Scientist: The target is a polymerase beta nucleotidyltransferase domain-containing protein from Clostridia, possibly just one domain of it. The site spans helices, strands and loops, with aromatic side chains beside a cluster of acidic ones.

The target sequence is: MITPEQLESYRSGWREYKRQRDQDLASRYRRAMAKTRLAAEHLKRNYKCKVYLFGSMAREDKFTDHSDIDLAVSNLDKQTNFWKLYSEVMNILAPFDFDLVEMERIDPDIRQYILKEGMEL

The starting minibinder, 77 residues long, is: MSEEEYRRNIEAVFGFLKKLRRVFKIVFSEMQKGDYDREKLERKIEDLYRYAEKNLPEKSLPYGRSQLDRLRAVLRS

The predicted pose of the binder on its target:
Amino acid sequence: MITPEQLESYRSGWREYKRQRDQDLASRYRRAMAKTRLAAEHLKRNYKCKVYLFGSMAREDKFTDHSDIDLAVSNLDKQTNFWKLYSEVMNILAPFDFDLVEMERIDPDIRQYILKEGMEL
Amino acid sequence: MSEEEYRRNIEAVFGFLKKLRRVFKIVFSEMQKGDYDREKLERKIEDLYRYAEKNLPEKSLPYGRSQLDRLRAVLRS
């Protein structure tokens, strides 16, 4: 049978574990968001496009250790070298993995998802 | 379309995009070296075309092919 003292010891250990895990996730989220802001500024300055953040980064309570950074751009010039742009974003966001989509190219269901669940940066 | 089907379709597209990112990193890295096996890289891209055909929803397949066509063009330039 667990004594009151043993139960409180288990509860204390669980509270400490959860606090550390939450702190580590919050720290990772802050670092990812800082890099996301740098990438958005690069894109807006150099490509004159709109940038959207969506997925788990747009909802901190959904952010995990394995979360990617999910970005969309709109109003890209048709002459834009997309893979050059992509590599620039990859370098800014390292070491975080990411998705980058073009609002004008993706199907309407994905576009609506991004507009509904995401945010413009 | 059901909410569950909608979510599965979105997940399928982003699953494909993760694979595309991995192949792009390989292609980009190898081309930077200047001495690369083009046939090997072409095969990786072709594998992605087959993956897209099998795994993407029909309505998303044109988008997937368009992305792969654009990647393949980089390799062939």
């Amino acid at each position: 049978m667990i004594t009151p003292e043993q139960l409180e010891s288990y509860r204390s250990g669980w509270r400490e574990y959860k606090r550390q895990r939450d702190q580590d996730l919050a720290s990772r989220y802050r670092r990812a968001m800082a890099k996301t802001r740098l990438a958005a500024e690069h894109l807006k300055r150099n490509y004159k496009c709109k940038v959207y953040l969506f997925g788990s980064m747009a909802r901190e309570d959904k952010f995990t250790d394995h979360s990617d950074i999910d970005l969309a751009v709109s109003n890209l010039d048709k002459q834009t070298n997309f893979w050059k742009l992509y590599s620039e974003v990859m370098n800014i966001l390292a070491p975080f993995d990411f998705d980058l989509v073009e609002m004008e190219r993706i199907d309407p269901d994905i576009r609506q998802y991004i507009l509904k669940e995401g945010m413009e940066l | 379309m059901s909410e569950e089907e909608y979510r599965r379709n979105i997940e399928a597209v982003f699953g494909f995009l993760k694979k595309l990112r991995r192949v792009f990193k390989i292609v980009f890295s190898e081309m930077q070296k200047g001495d690369y096996d083009r046939e090997k890289l072409e095969r990786k891209i072709e594998d992605l075309y087959r993956y897209a055909e099998k795994n993407l929803p029909e309505k998303s397949l044109p988008y997937g092919r368009s992305q792969l066509d654009r990647l393949r063009a980089v390799l062939r330039s």

Colleague: The binder meets that site with helices 1 and 3. Every structure and binding outcome we discuss is computed rather than measured. Each mutant is compared with the template, meaning the best design so far.

Scientist: In helix 1, binder Phe24 rests against target Trp83, Tyr86 and Ser87. What does Phe24Tyr do?

Colleague: Predicted affinity is lower. Tyrosine keeps target Trp83 and Tyr86, reaches Met90 and hydrogen-bonds to Ser87. That bond may not repay the cost of taking the hydroxyl out of water.

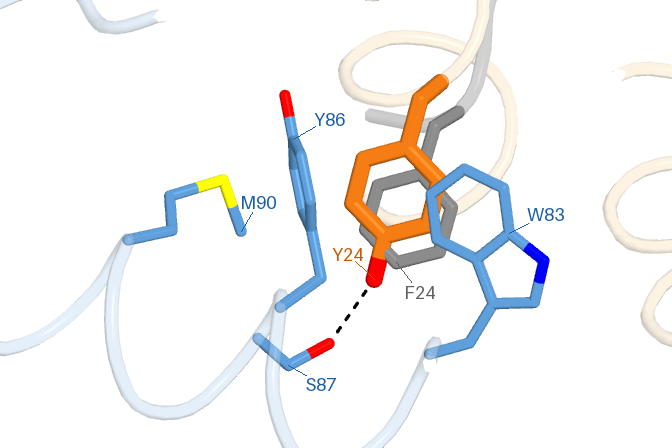
Phe24Tyr, with the old side chain gray, the new one orange, and target Trp83, Tyr86, Ser87 and Met90 blue. Dashes in these pictures mark polar contacts in a single prediction; only those that persist from model to model count as bonds in the text.

Scientist: Binder Ile10 touches target Ile110 and Tyr113. How about Ile10Leu?

Colleague: This mutant is predicted to bind more weakly. Leucine has the same partners, but binder Phe14 loses target Asp99, and binder Lys18 loses its salt bridge to target Asp68. The different branching may shift the helix.

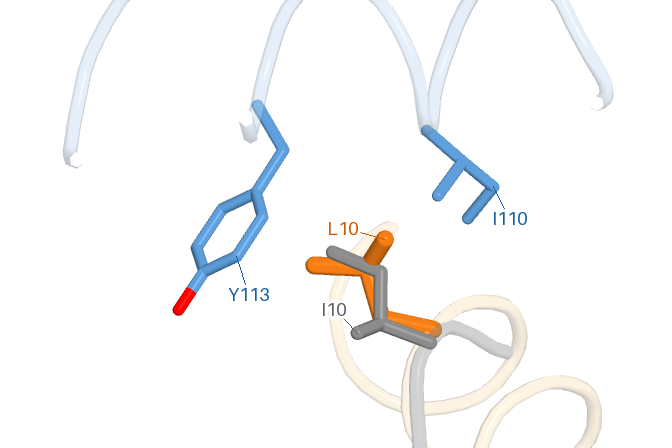
Ile10Leu beside target Ile110 and Tyr113.

Scientist: And Phe24Val, replacing the ring that meets target Trp83, Tyr86 and Ser87?

Colleague: Predicted affinity is about the same. Valine retains target Trp83 and Tyr86, while binder Leu17 gains target Val101, perhaps offsetting lost contacts.

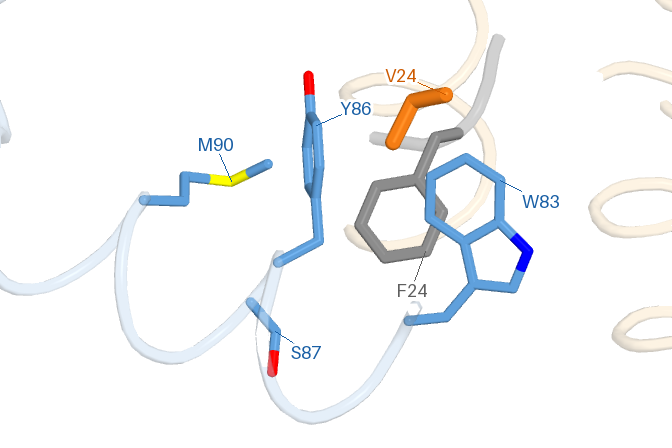
Phe24Val with target Trp83, Tyr86, Ser87 and Met90.

Scientist: In helix 3, binder Arg70 lies against target Phe82, Trp83 and the like-charged Arg105, and forms a salt bridge with Glu102. What happens with Arg70Met?

Colleague: Predicted affinity is far lower. Methionine keeps the aromatic contacts but loses target Glu102 and Arg105. The salt bridge probably matters more than any relief from charge repulsion.

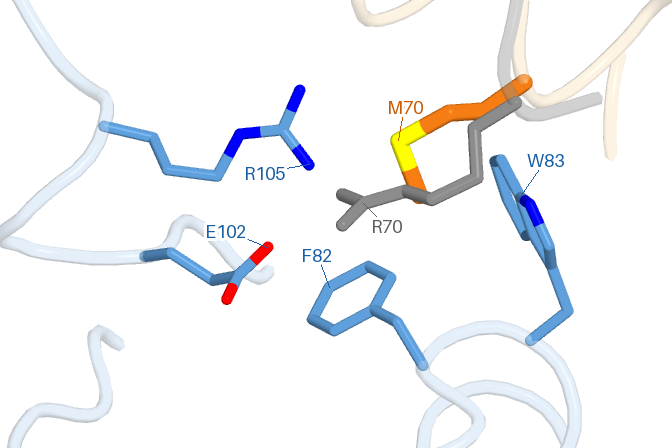
Arg70Met among target Phe82, Trp83, Glu102 and Arg105.

Scientist: Its neighbour Leu71 touches target Trp83. What about Leu71Val?

Colleague: It is predicted to bind more weakly. Valine makes no lasting target contact, probably because it is too short to reach the ring.

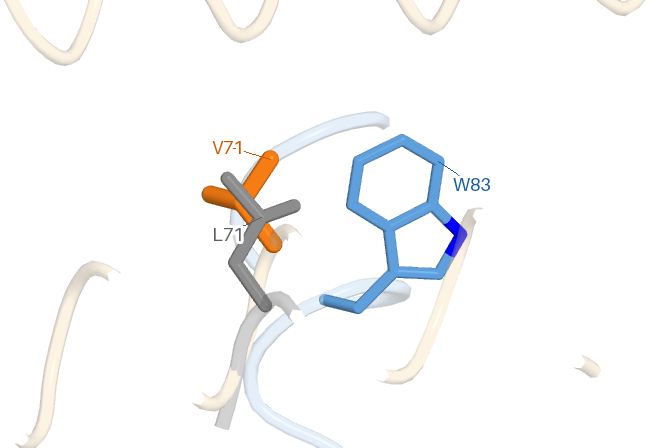
Leu71Val near target Trp83.

Scientist: Binder Tyr63, also in helix 3, leans on target Arg105 and Ile106. How does Tyr63Asp fare?

Colleague: Predicted affinity is far lower. The binder cannot be placed reliably, so its new contacts are unknown. Plausibly, losing the ring and adding negative charge near an acidic surface both hurt.

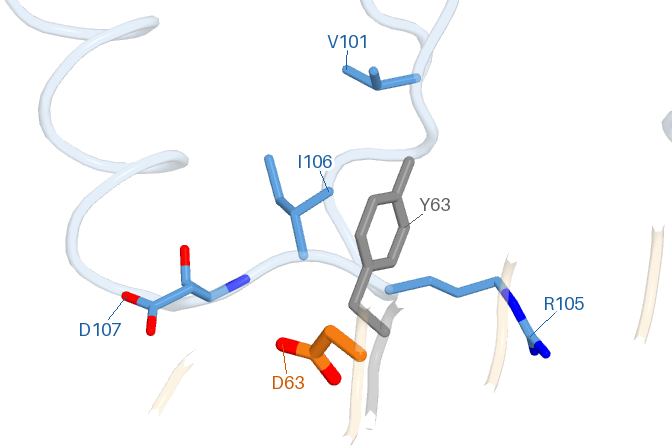
Tyr63Asp with target Val101, Arg105, Ile106 and Asp107.

Scientist: Back in helix 1, binder Phe28 contacts target Ser87. What does Phe28His give?

Colleague: Predicted affinity is higher, and this mutant becomes the template. Histidine touches target Met90, as binder Phe24 now does, although binder Arg21 loses its salt bridge to target Asp97. A smaller, more polar ring may suit this spot better.

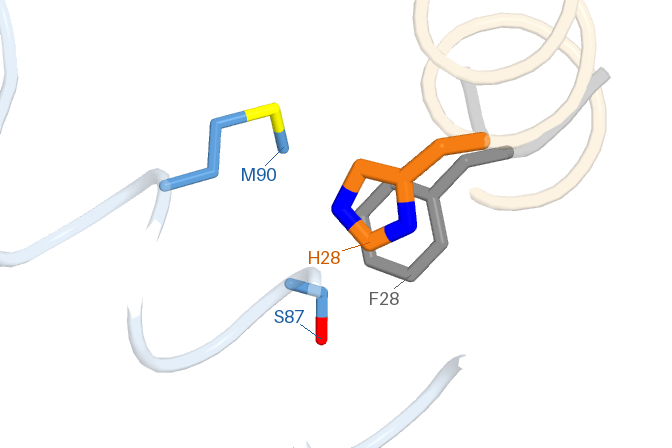
Phe28His beside target Ser87 and Met90.

Scientist: Binder Met1, in the terminal loop, only grazes target Asp109. What about Met1Pro?

Colleague: Predicted affinity is essentially unchanged. Proline finds no stable partner, and binder His28 loses target Met90. The methionine probably contributes little.

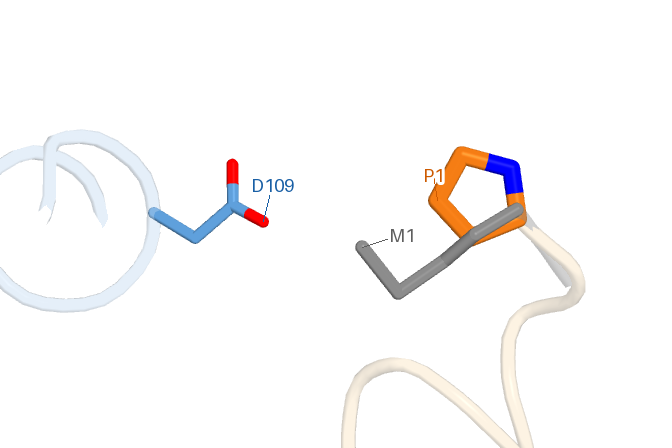
Met1Pro near target Asp109.

Scientist: And Met1Arg, at that same glancing contact with target Asp109?

Colleague: It is predicted to bind about as tightly as the template. Arginine forms a salt bridge with target Asp109, and binder Asn9 hydrogen-bonds to target Asp107. Pairing charges at a flexible end may gain only as much as it costs.

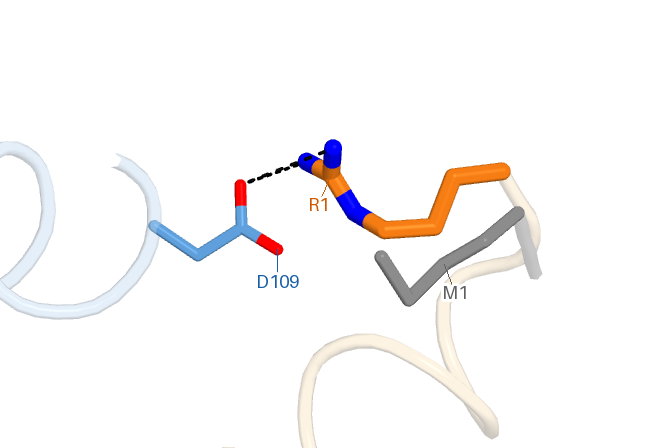
Met1Arg near target Asp109.

Scientist: Binder Phe24 now touches target Trp83, Tyr86, Ser87 and Met90. What does Phe24Ile do?

Colleague: Predicted affinity is lower. Isoleucine keeps only target Trp83 and Tyr86; binder Lys18 loses its salt bridges, and binder Leu20 leaves target Trp83. Its shape may disturb nearby packing. Ring loss alone is an incomplete explanation, since valine is tolerated in the earlier template.

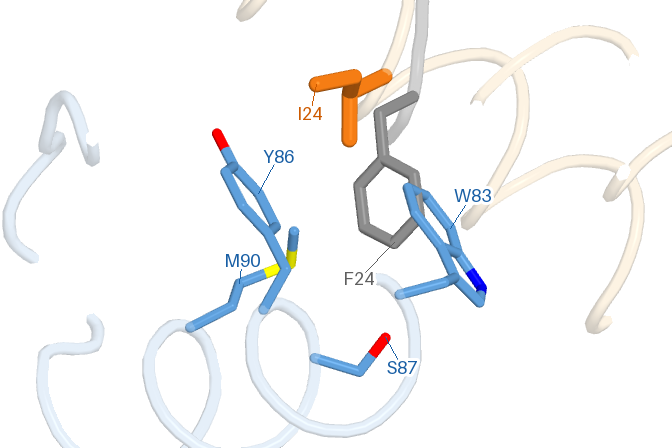
Phe24Ile with target Trp83, Tyr86, Ser87 and Met90.

Scientist: Early in helix 1, binder Tyr6 touches target Asp109 and hydrogen-bonds to its backbone. How about Tyr6Leu?

Colleague: This mutant is predicted to bind more tightly and becomes the template, retaining Phe28His. Leucine touches target Asp109 without the hydrogen bond, and binder Met1 settles against that residue too. Other contacts disappear, so the contacts do not readily explain the gain.

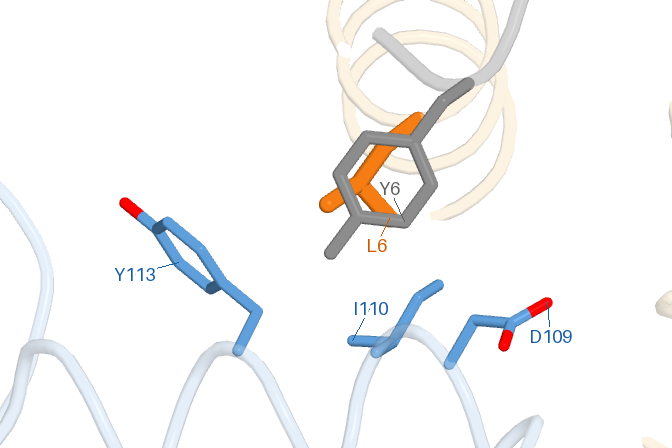
Tyr6Leu beside target Asp109, Ile110 and Tyr113.

Scientist: Further along, binder Lys25 lies against target Met90 and pairs with Asp97. What follows from Lys25Arg?

Colleague: Predicted affinity hardly moves. Arginine keeps the packing and the salt bridge, suggesting that either long, positive side chain serves.

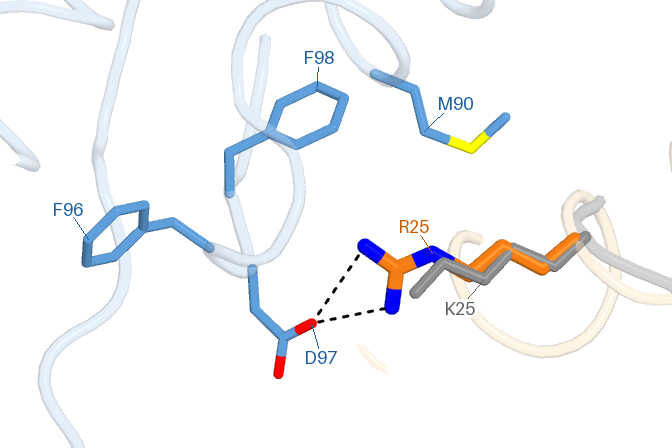
Lys25Arg with target Met90, Phe96, Asp97 and Phe98.

Scientist: Binder Phe14, midway along helix 1, contacts target Phe54, Asp99 and Val101. And Phe14Leu?

Colleague: Predicted affinity stays similar. Leucine keeps target Phe54 and Asp99 and trades Val101 for Asp70, while binder Leu6 gains target Ile110 and Tyr113. Such repacking may make up for the ring.

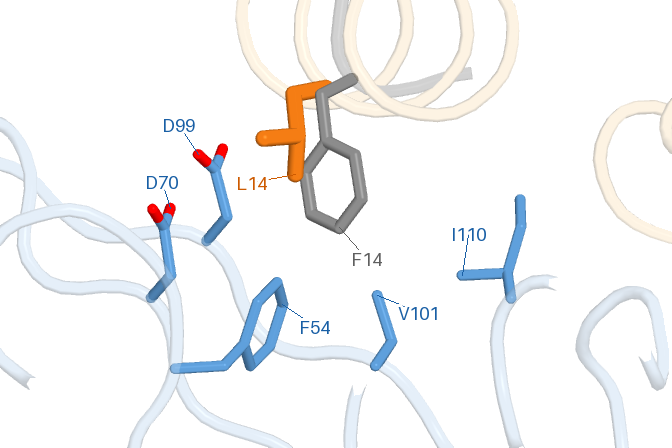
Phe14Leu among target Phe54, Asp70, Asp99, Val101 and Ile110.

Scientist: Binder Leu20 meets target Trp83 from helix 1. What does Leu20Ala do?

Colleague: The mutant is predicted to bind more weakly. Alanine has no persistent target contact and probably leaves a gap beside the tryptophan.

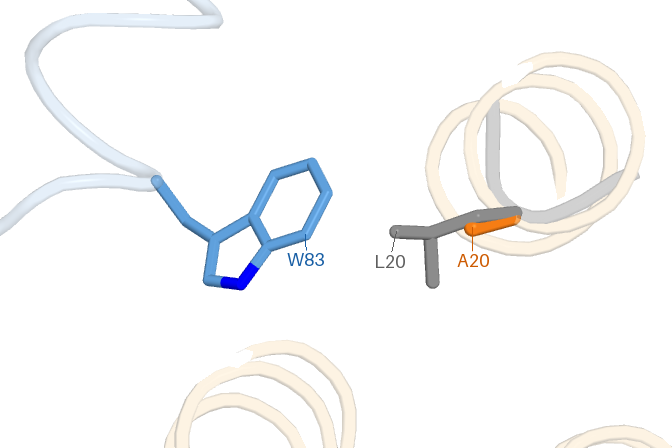
Leu20Ala near target Trp83.

Scientist: And Leu20Phe, at that same contact with target Trp83?

Colleague: Here too, predicted affinity is lower. Phenylalanine touches target Tyr86 instead. Both replacements lose target Trp83, suggesting that leucine's fit against it matters more than bulk.

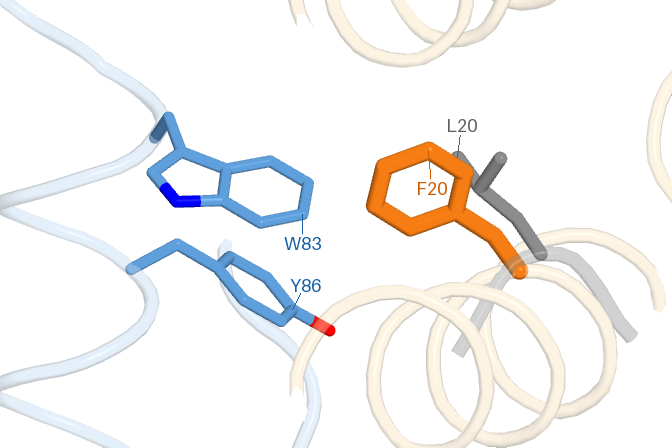
Leu20Phe beside target Trp83 and Tyr86.

Scientist: What about Ile10Val, where the binder's isoleucine meets target Ile110 and Tyr113?

Colleague: There is little change in predicted affinity. Valine keeps only target Tyr113. It branches at the beta carbon, like isoleucine and unlike leucine, so shape may matter more here than reaching target Ile110.

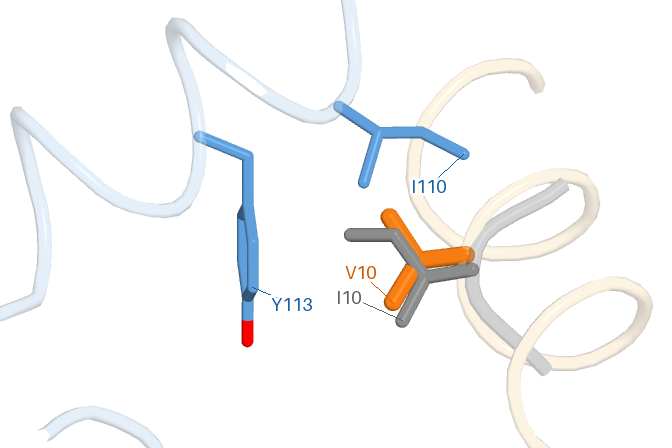
Ile10Val beside target Ile110 and Tyr113.

Scientist: In this template, binder Lys18 in helix 1 just brushes target Asp68 and Asp99. How does Lys18His fare?

Colleague: It is predicted to bind about equally well, so the template stays. Histidine hydrogen-bonds to both aspartates, perhaps an even trade for lysine's loose charge attraction.

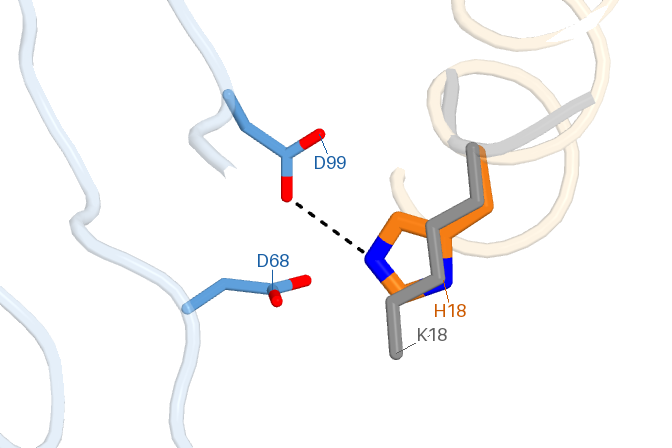
Lys18His with target Asp68 and Asp99.

Scientist: In helix 3, binder Gln67 makes only slight contact with target Phe82, Trp83 and Glu102. What does Gln67Leu do?

Colleague: Predicted affinity is higher, and the replacement joins the template. Leucine nestles against target Phe82 and Trp83, with a backbone hydrogen bond to the latter. Binder Tyr63 gains target Val101 and hydrogen-bonds to target Glu102, while binder Arg70 leaves target Phe82. A nonpolar side chain probably suits this aromatic patch better than an amide.

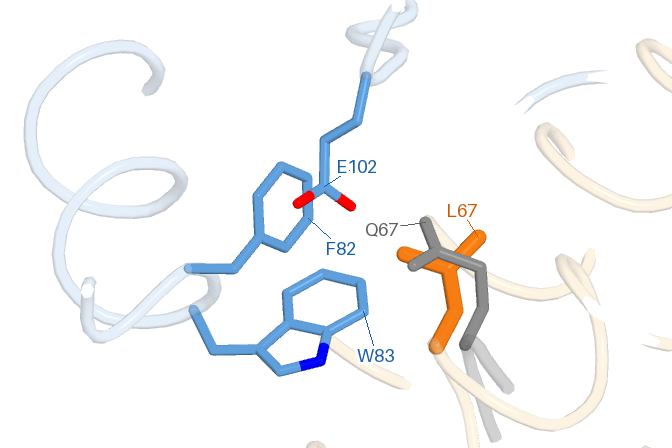
Gln67Leu among target Phe82, Trp83 and Glu102.

Scientist: Which design is best overall?

Colleague: The one carrying Phe28His, Tyr6Leu and Gln67Leu. It is predicted to bind far more tightly than the start, with a confidently modelled interface.

Its sequence is: MSEEELRRNIEAVFGFLKKLRRVFKIVHSEMQKGDYDREKLERKIEDLYRYAEKNLPEKSLPYGRSLLDRLRAVLRS

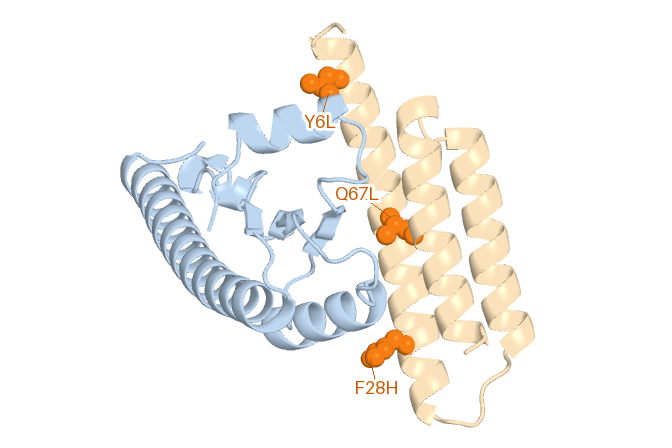
The whole final complex, with the target pale blue, the binder pale orange, and binder Leu6, His28 and Leu67 as orange spheres.

Scientist: So what does this target want from a binder?

Colleague: The predictions favor well-fitted nonpolar side chains around target Trp83: leucines at binder positions 20, 67 and 71, with Phe24 alongside. They also favor binder Tyr63 and Arg70 facing target Glu102 and Arg105, where the replacements tried cost the most. Binder Lys18, Arg21 and Lys25 complement the target's aspartates, although Arg21 is never varied and histidine serves at 18.

Elsewhere on the binder, they favor leucine at 6, histidine at 28, isoleucine or valine at 10, and phenylalanine or leucine at 14, while position 1 seems indifferent. They disfavor aspartate at 63, methionine at 70, shortening 20 or 71, phenylalanine at 20, leucine at 10, and tyrosine or isoleucine at 24. An added hydrogen bond or salt bridge does not by itself ensure higher predicted affinity.